# Designing a minibinder against a peptidyl-prolyl cis-trans isomerase

The target is a peptidyl-prolyl cis-trans isomerase, an enzyme that speeds rotation about the peptide bond preceding proline. The site spans exposed strands and neighboring loops, mixing nonpolar patches with acidic ones. A 70-residue minibinder meets it with an N-terminal loop, a short strand and two helices.

Target sequence: MQITKHAVVSIDYELKDDEGATIDTSAGGEPLTYLHGAKNIIEGLEKALEGKKAGDSVSVKVSPEEGYGMPDESRVQQVPKEMFQDESQIKVGEQFYAQGPEGEHLTVTIKEVADDHVVIDANHPLAGKNLNFEVTIKEVREASEEEVAHGHVHGPGGHHHE

Starting binder sequence: QSFIINLKGAYKLNLKEQLETRIKEFEFFLKKLKEEGYFTPENMEEIEKEIRKFAFYFMRLARRIKRAEQ

In silico complex, binder last:
Amino acid sequence: MQITKHAVVSIDYELKDDEGATIDTSAGGEPLTYLHGAKNIIEGLEKALEGKKAGDSVSVKVSPEEGYGMPDESRVQQVPKEMFQDESQIKVGEQFYAQGPEGEHLTVTIKEVADDHVVIDANHPLAGKNLNFEVTIKEVREASEEEVAHGHVHGPGGHHHE
Amino acid sequence: QSFIINLKGAYKLNLKEQLETRIKEFEFFLKKLKEEGYFTPENMEEIEKEIRKFAFYFMRLARRIKRAEQ
């Protein structure tokens, strides 16, 4: 069965940046299952999977413009370490709760830890990155009428009468 | 500066708290788009891209939470 609108697709994937660092992977868990044509995944990835079949392998590069955008430099700030309640928790890659200028909820990521300051980043962690997907298509099936109506998949062992 | 990050009361996020905070960020984003009148035919492609980005990140984080509970 080819991947078309209203197909339920299960994929194994590895996502890397241009430096080869792993950003995400399906390894160690279940394949990612999504409803094709329902905007459940990034557009560039969905377009590349159109017409493919179970057993196919696909390489896809998504630019920052089609991915998580370019970083906004105003969202990167240097702050004193004393602003954090527990300095032992300050490690590159750790995420903290913060607030924006309108009191909105924010996630900030630690980008750099120096002797007397910390660089924090309120941009999306994937902003500015090319997204290099390596995909293996594991399964393609037709979506149920309920899955189409709800716009998302139901579990792999879905109940026939429920 | 037009964007000032307030660290008063900041705390380290575990995976579940990261998911909850991302949901609140997305809710605020949609609220601002609605208030500013961005839900127009001209903007639908861009709004769709934001929805897809949130959905993918949400699924990734949810899967990490599920694995951490095993």
């Amino acid at each position: 069965m080819q991947i078309t609108k209203h197909a339920v697709v299960s994929i194994d994937y590895e996502l890397k940046d241009d430096e080869g660092a792993t950003i995400d992977t399906s390894a160690g868990g279940e394949p990612l299952t999504y409803l094709h044509g329902a905007k459940n995944i990034i557009e560039g990835l969905e377009k590349a999977l159109e017409g493919k079949k179970a057993g196919d392998s696909v390489s896809v590069k998504v630019s920052p413009e089609e991915g998580y955008g370019m970083p906004d430099e105003s969202r990167v700030q240097q702050v004193p370490k004393e602003m954090f309640q527990d300095e032992s928790q300050i490690k590159v890659g750790e995420q903290f709760y913060a607030q924006g200028p309108e009191g909105e909820h924010l996630t900030v990521t630690i980008k750099e830890v120096a002797d007397d300051h910390v660089v924090i980043d309120a941009n999306h962690p994937l902003a500015g990155k090319n997204l290099n997907f390596e995909v293996t298509i594991k399964e393609v099936r037709e979506a149920s009428e309920e899955e189409v109506a709800h716009g998302h998949v139901h579990g792999p062992g879905g109940h026939h009468h429920e | 500066q037009s964007f000032i990050i307030n660290l008063k009361g900041a705390y380290k996020l575990n995976l579940k708290e990261q998911l909850e905070t991302r949901i609140k960020e997305f809710e605020f984003f949609l609220k601002k788009l609605k208030e500013e009148g961005y839900f127009t035919p001209e903007n639908m492609e861009e709004i769709e891209k934001e929805i897809r980005k949130f959905a993918f990140y949400f699924m990734r984080l949810a899967r990490r939470i599920k694995r951490a509970e095993q």

All structures and changes in binding described here are predictions, not measurements. Each candidate is compared with the parent sequence, meaning the best design so far, and substitutions carry forward only where stated.

## The N-terminal loop, strand and helix 2

What does F3D do in the binder's loop?

Result: It is predicted to be deleterious. Phe3 rests against the target's Arg75, Pro101 and Leu106, and its backbone hydrogen-bonds to target Gln77. Aspartate only grazes that glutamine. A short, charged group probably cannot cover the surface the ring occupies.

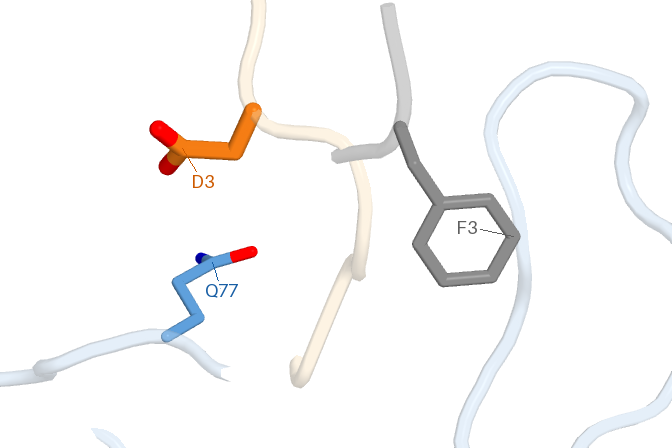
F3D beside target Gln77, with the old binder overlaid on the new pose, the old side chain gray, the new one orange and the target blue. Here and below, any dashes link polar atoms that lie close in one sampled model; the text follows the consensus of the predictions, so the two can differ.

How does R63Q, in helix 2, fare?

Result: The substitution is predicted to be neutral. Arg63 hydrogen-bonds to the target backbone at Glu30 and Pro31 and touches neighboring Leu32, whereas glutamine finds no lasting partner. Those contacts may be dispensable, or offset by a new one between binder Phe54 and target His124.

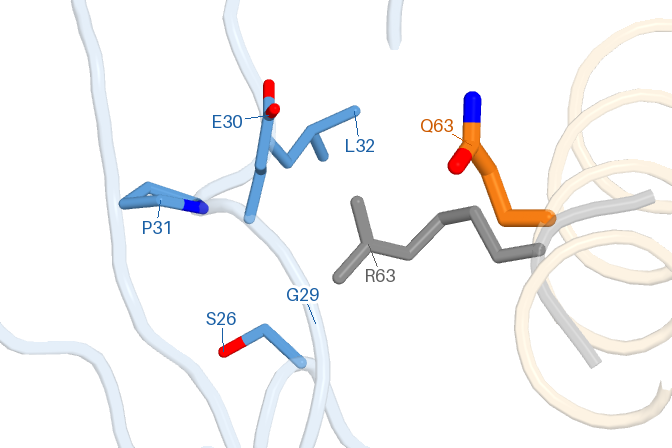
R63Q near target Glu30, Pro31 and Leu32.

What follows from I5F in the loop?

Result: This candidate is computed to be strongly unfavorable. Ile5 nestles among the target's Gln77, Val108, Ile120 and Ala122. Phenylalanine trades target Val108 for Arg75 and Leu106, and the backbone hydrogen bond to Gln77 disappears. The ring is probably the wrong size and shape for this recess.

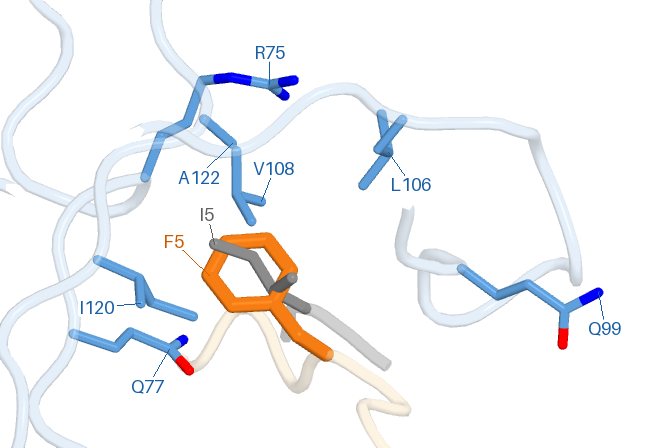
I5F among target Gln77, Leu106, Val108, Ile120 and Ala122.

What is the effect of L13V+E48P, in the strand and helix 2?

Result: The pair is expected to hurt greatly. In the parent sequence, Leu13 pairs with the target's Gln95 backbone and contacts its Phe96, Tyr97 and Thr107, while Glu48 forms a salt bridge with target Lys39. The candidate cannot be placed reliably, so its contacts are unknown. Valine has less reach and proline can disrupt a helix, but neither can be singled out.

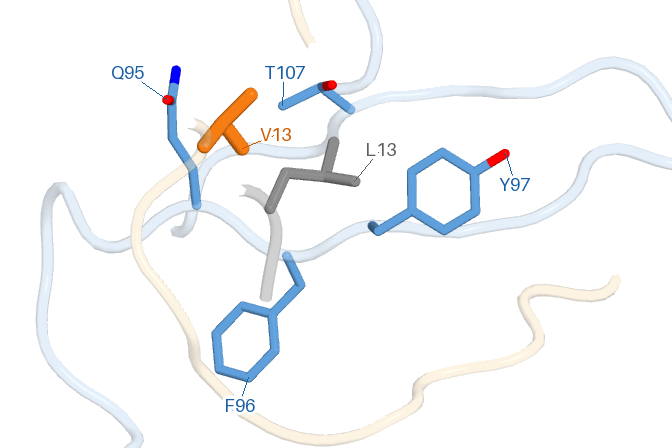
L13V with target Gln95, Phe96, Tyr97 and Thr107.

## The helices and the loop

How does T21V in helix 1 compare?

Result: It is predicted to be beneficial, and T21V joins the parent sequence. Thr21 touches target Leu106 and Thr107; valine keeps both and adds Tyr97 and His105. Exchanging a hydroxyl for a methyl preserves the branched shape and probably suits a partly buried, nonpolar spot.

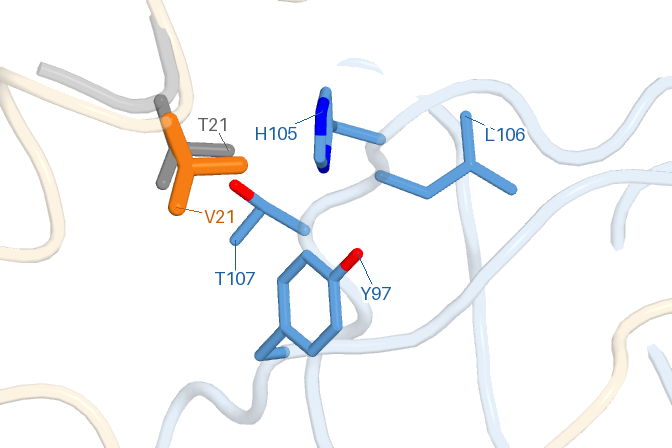
T21V facing target Tyr97, His105, Leu106 and Thr107.

What happens with F3L in the loop?

Result: The change is computed to be unfavorable. Leucine still meets target Arg75 and Pro101 and gains a backbone hydrogen bond with Ser74, but loses the Leu106 contact and the bond to Gln77. Taken with F3D, this suggests that the broad ring matters beyond simply being nonpolar.

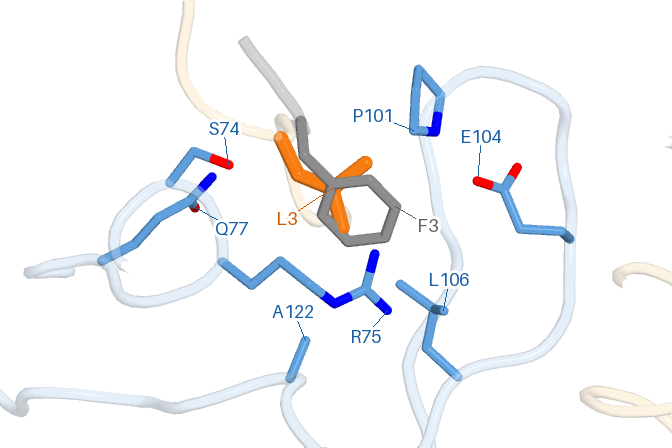
F3L near target Ser74, Arg75, Pro101 and Leu106.

How does L7F+R63M, in the loop and helix 2, turn out?

Result: Together they are predicted to be deleterious. Leu7 sits against the target's Val79, Met83, Phe84 and Ile120, whereas phenylalanine lies on its Tyr97 and Gln99 as the binder loop rearranges. Met63 touches target Leu32, giving up arginine's current hydrogen bond to target Tyr13 and salt bridge with Asp24. Leaving the nonpolar cluster is a plausible cost, though either substitution could be responsible.

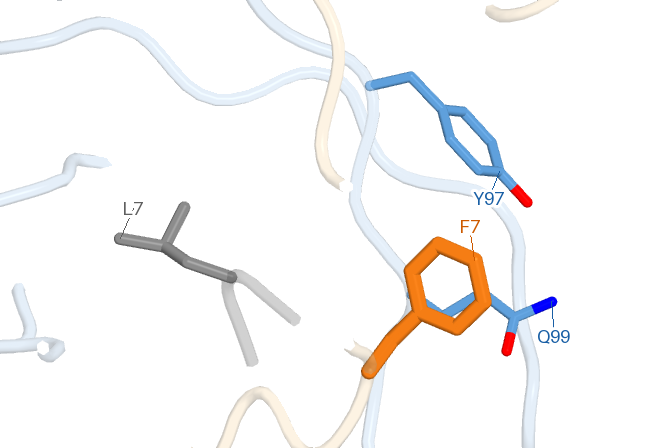
L7F beside target Tyr97 and Gln99, with the old binder overlaid on the new pose.

What does F28A+R67K do, with one substitution in each helix?

Result: This candidate is expected to hurt binding severely. Phe28 lies across target Glu102 and Glu104, which alanine no longer holds. Arg67 forms a salt bridge with target Asp24, hydrogen-bonds to the Thr25 backbone and covers Gly28 and Gly29; lysine keeps only Gly28. Both the missing ring and lysine's smaller hydrogen-bonding group may contribute.

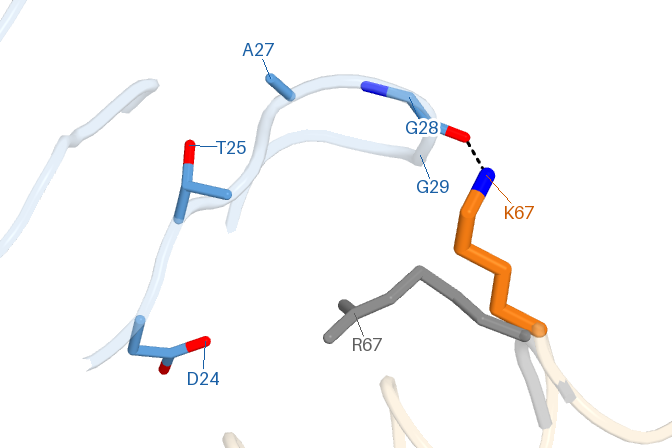
R67K near target Asp24, Thr25, Gly28 and Gly29.

## The helical faces and the strand edge

What is the outcome of K53F in helix 2?

Result: A strongly unfavorable change is computed. Lys53 lies along target Tyr68, while phenylalanine instead contacts His124 and Pro125. Elsewhere, the salt bridge from binder Lys32 to target Glu102 is lost. A rigid ring in place of a flexible, charged chain may unsettle the wider fit.

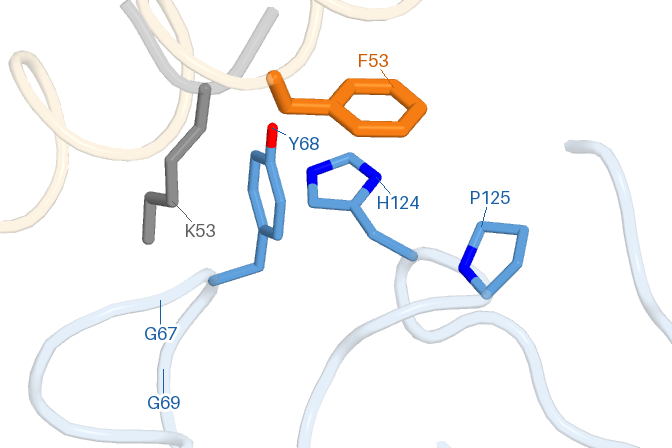
K53F with target Gly67, Tyr68, His124 and Pro125.

How does the strand respond to Y11W?

Result: The substitution is predicted to be highly deleterious. Both tyrosine and tryptophan lean on target Tyr97 and pair with its backbone. Binder Phe56 loses touch with target Asn40, but the contacts do not explain so large an effect.

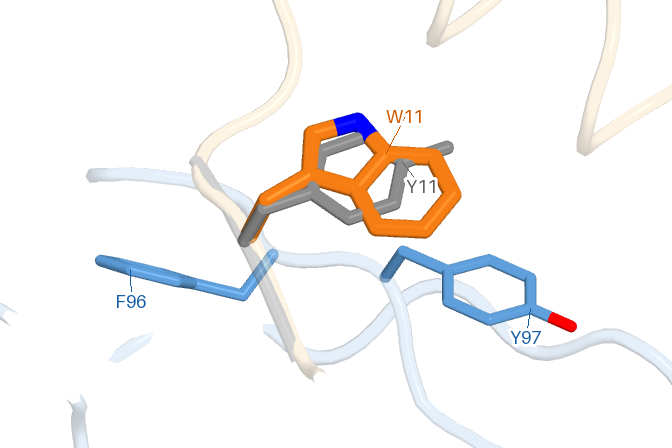
Y11W beside target Phe96 and Tyr97.

What comes of R60L in helix 2?

Result: It is expected to help, and R60L is carried forward. Arg60 forms a salt bridge with target Asp24 and hydrogen-bonds to the Ile23 backbone; leucine simply touches Asp24. Meanwhile, binder Phe56 shifts from target Asn40 and Ile41 to Tyr68 and Phe133, and the binder's Lys53 backbone bonds to that tyrosine. A compact nonpolar residue may let the helix settle better.

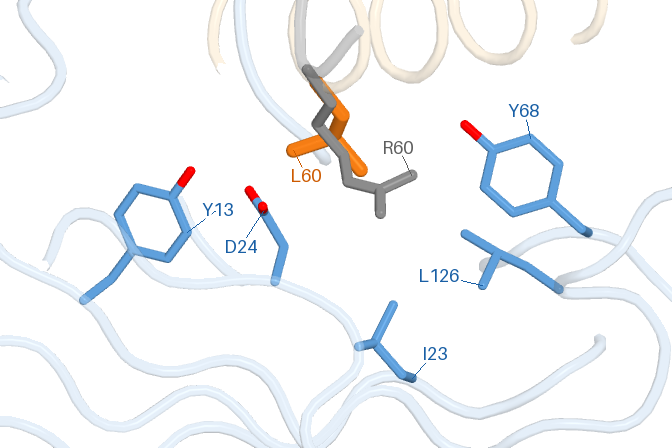
R60L among target Tyr13, Ile23, Asp24, Tyr68 and Leu126.

How does R22A+R63Q, spanning both helices, compare?

Result: The pair is computed to be favorable, and both substitutions enter the parent sequence. Alanine gives up Arg22's contacts with target Thr107 and Pro125. Gln63 stays on target Leu32 without arginine's bond to the Glu30 backbone. The gain may be indirect, since binder Arg52 acquires a hydrogen bond to target Ile41 and a salt bridge with Glu46. R63Q alone is predicted to be neutral in an earlier parent sequence, which hints at a role for R22A without isolating it.

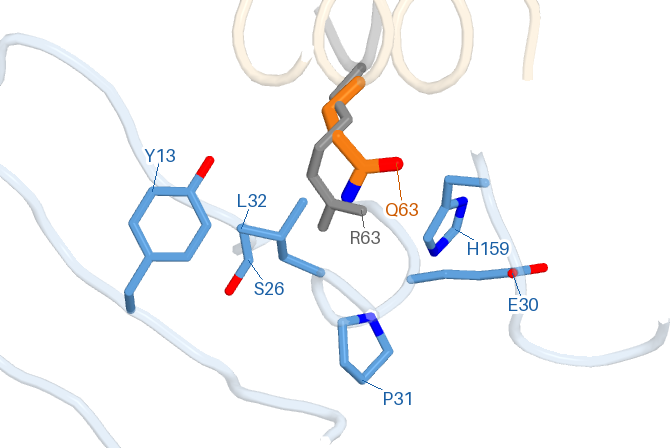
R63Q near target Tyr13, Glu30, Pro31 and Leu32.

## The loop margin, helix 2 and the strand

What does I4P do in the loop?

Result: Little change in binding is expected. Ile4 only brushes target Gln77 and the stretch from Gln99 to Pro101, while proline rests on Pro101. This lightly engaged position apparently tolerates a stiffer backbone.

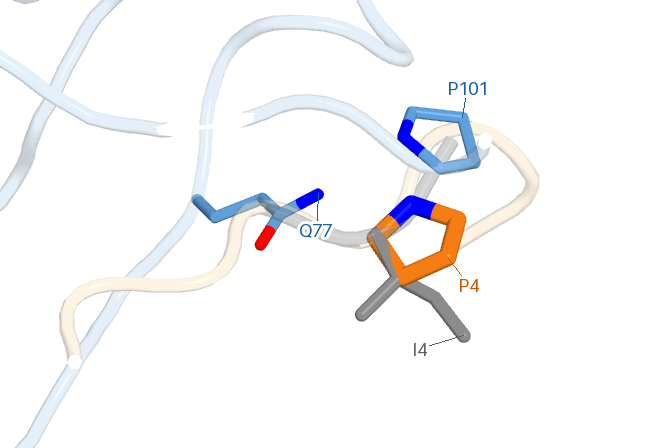
I4P beside target Gln77 and Pro101.

How does R52W in helix 2 fare?

Result: It is predicted to be deleterious. Arg52 contacts the target's Lys39 and Glu43, besides bonding to its Ile41 backbone and Glu46. Tryptophan retains only Lys39, perhaps because the bulky ring cannot follow a slender chain into this polar patch.

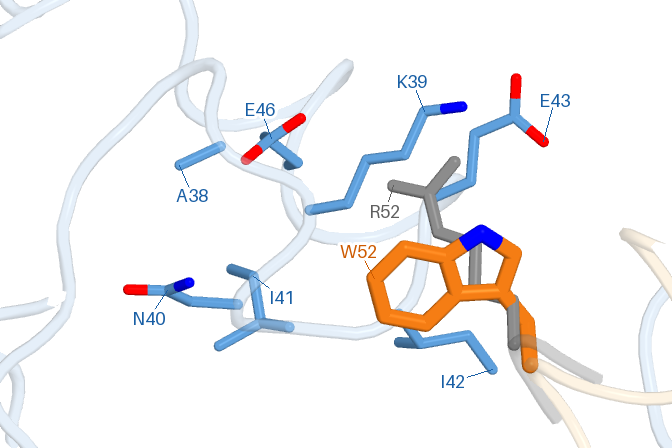
R52W near target Lys39, Ile41, Glu43 and Glu46.

What about R52Q at the same position?

Result: This one is computed to be neutral. Glutamine loses the salt bridge with target Glu46 but keeps the bond to the Ile41 backbone and lies against Lys39, Ile41, Ile42 and Glu43. A flexible hydrogen-bond donor seems sufficient, even without a charge.

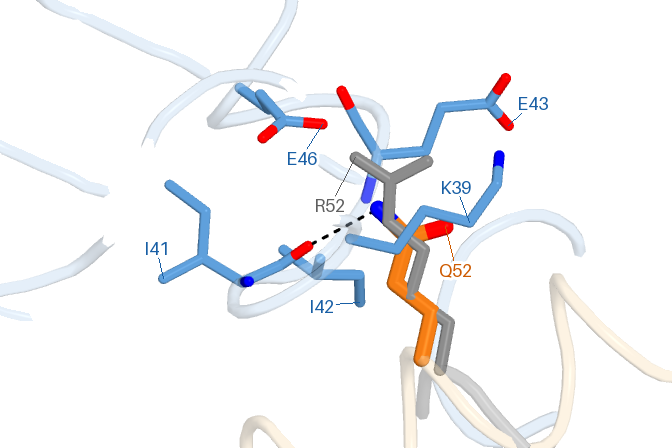
R52Q with target Lys39, Ile41, Ile42, Glu43 and Glu46.

What is the effect of F56R, one turn along the helix?

Result: It is expected neither to help nor to hurt. Phe56 contacts target Ile41, Ile42 and Phe133, and arginine keeps only Ile42. Its long carbon chain may partly replace the ring, and a regained hydrogen bond from binder Ile5 to target Gln77 may compensate.

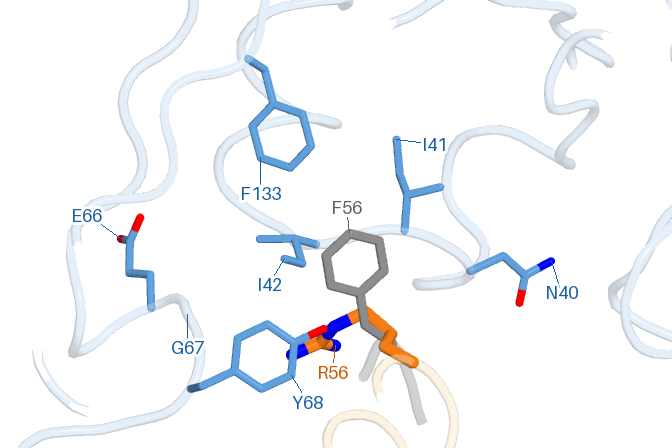
F56R near target Ile41, Ile42, Tyr68 and Phe133.

What follows from Y57F+R67Y in helix 2?

Result: The combination is computed to be unfavorable. Phe57 preserves tyrosine's contacts with target Tyr68, His124 and Leu126, adding Pro125 and a backbone bond to Tyr68. Tyr67 merely skims target Gly28, losing arginine's bonds to Asp24 and Thr25. That loss is the likelier cause, although neither substitution is tested alone.

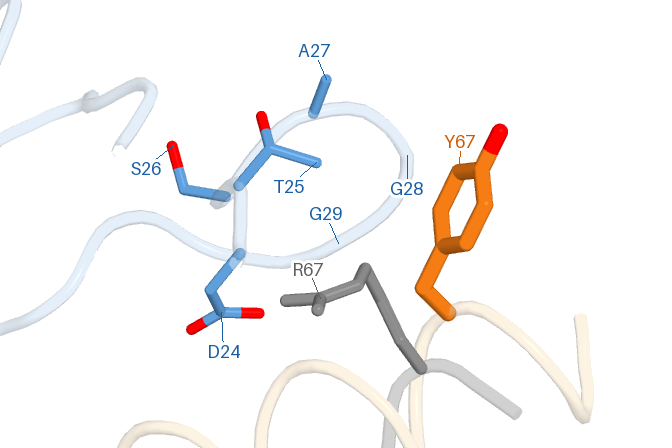
R67Y beside target Asp24, Thr25, Gly28 and Gly29.

How does L13A in the strand turn out?

Result: It is predicted to be strongly deleterious. Leu13 pairs with the target's Gln95 backbone and covers that residue, Phe96 and Tyr97. Alanine keeps only Tyr97, and binder Gln18 also loses target Gln95. Leucine's bulk probably helps hold the two strands together.

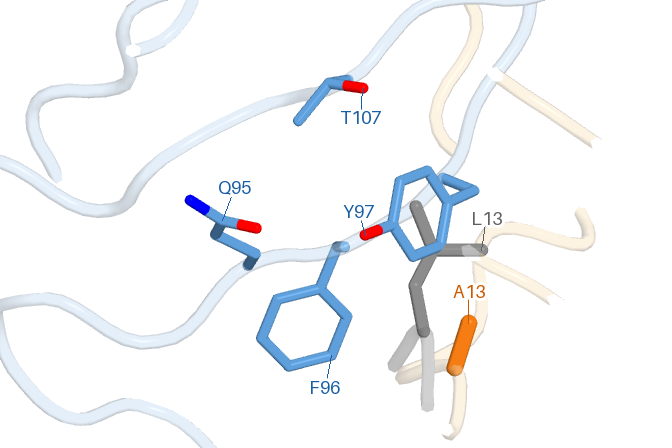
L13A with target Gln95, Phe96, Tyr97 and Thr107.

## The whole interface

The best design carries T21V+R22A+R60L+R63Q and is predicted to bind far better than the starting binder.

Final sequence: QSFIINLKGAYKLNLKEQLEVAIKEFEFFLKKLKEEGYFTPENMEEIEKEIRKFAFYFMLLAQRIKRAEQ

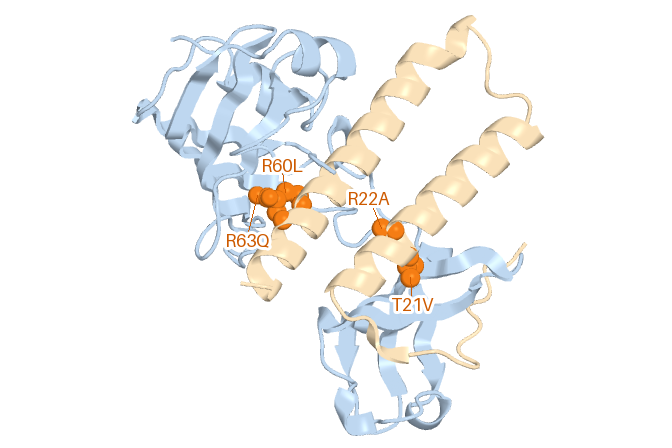
The final complex, with the target pale blue, the binder pale orange and side chains that differ from the start as orange spheres.

In the binder's loop, the predictions favor closely fitted nonpolar residues: phenylalanine at 3, isoleucine at 5 and, less certainly, leucine at 7. Along the target strand from Gln95 to Tyr97, they favor backbone pairing supported by binder Tyr11 and Leu13. Helix 1 does better with a small nonpolar valine at 21, may benefit from the ring at 28, and can spare arginine at 22.

In helix 2, the predictions favor a flexible hydrogen-bond donor at 52, lysine over phenylalanine at 53, leucine over arginine at 60, and probably arginine at 67 facing target Asp24. Binder positions 4, 56 and 63 tolerate some variation. The changes to avoid, by these predictions, are shrinking the side chains at 3 or 13 and placing bulkier aromatic groups at 5, 11, 52 or 53.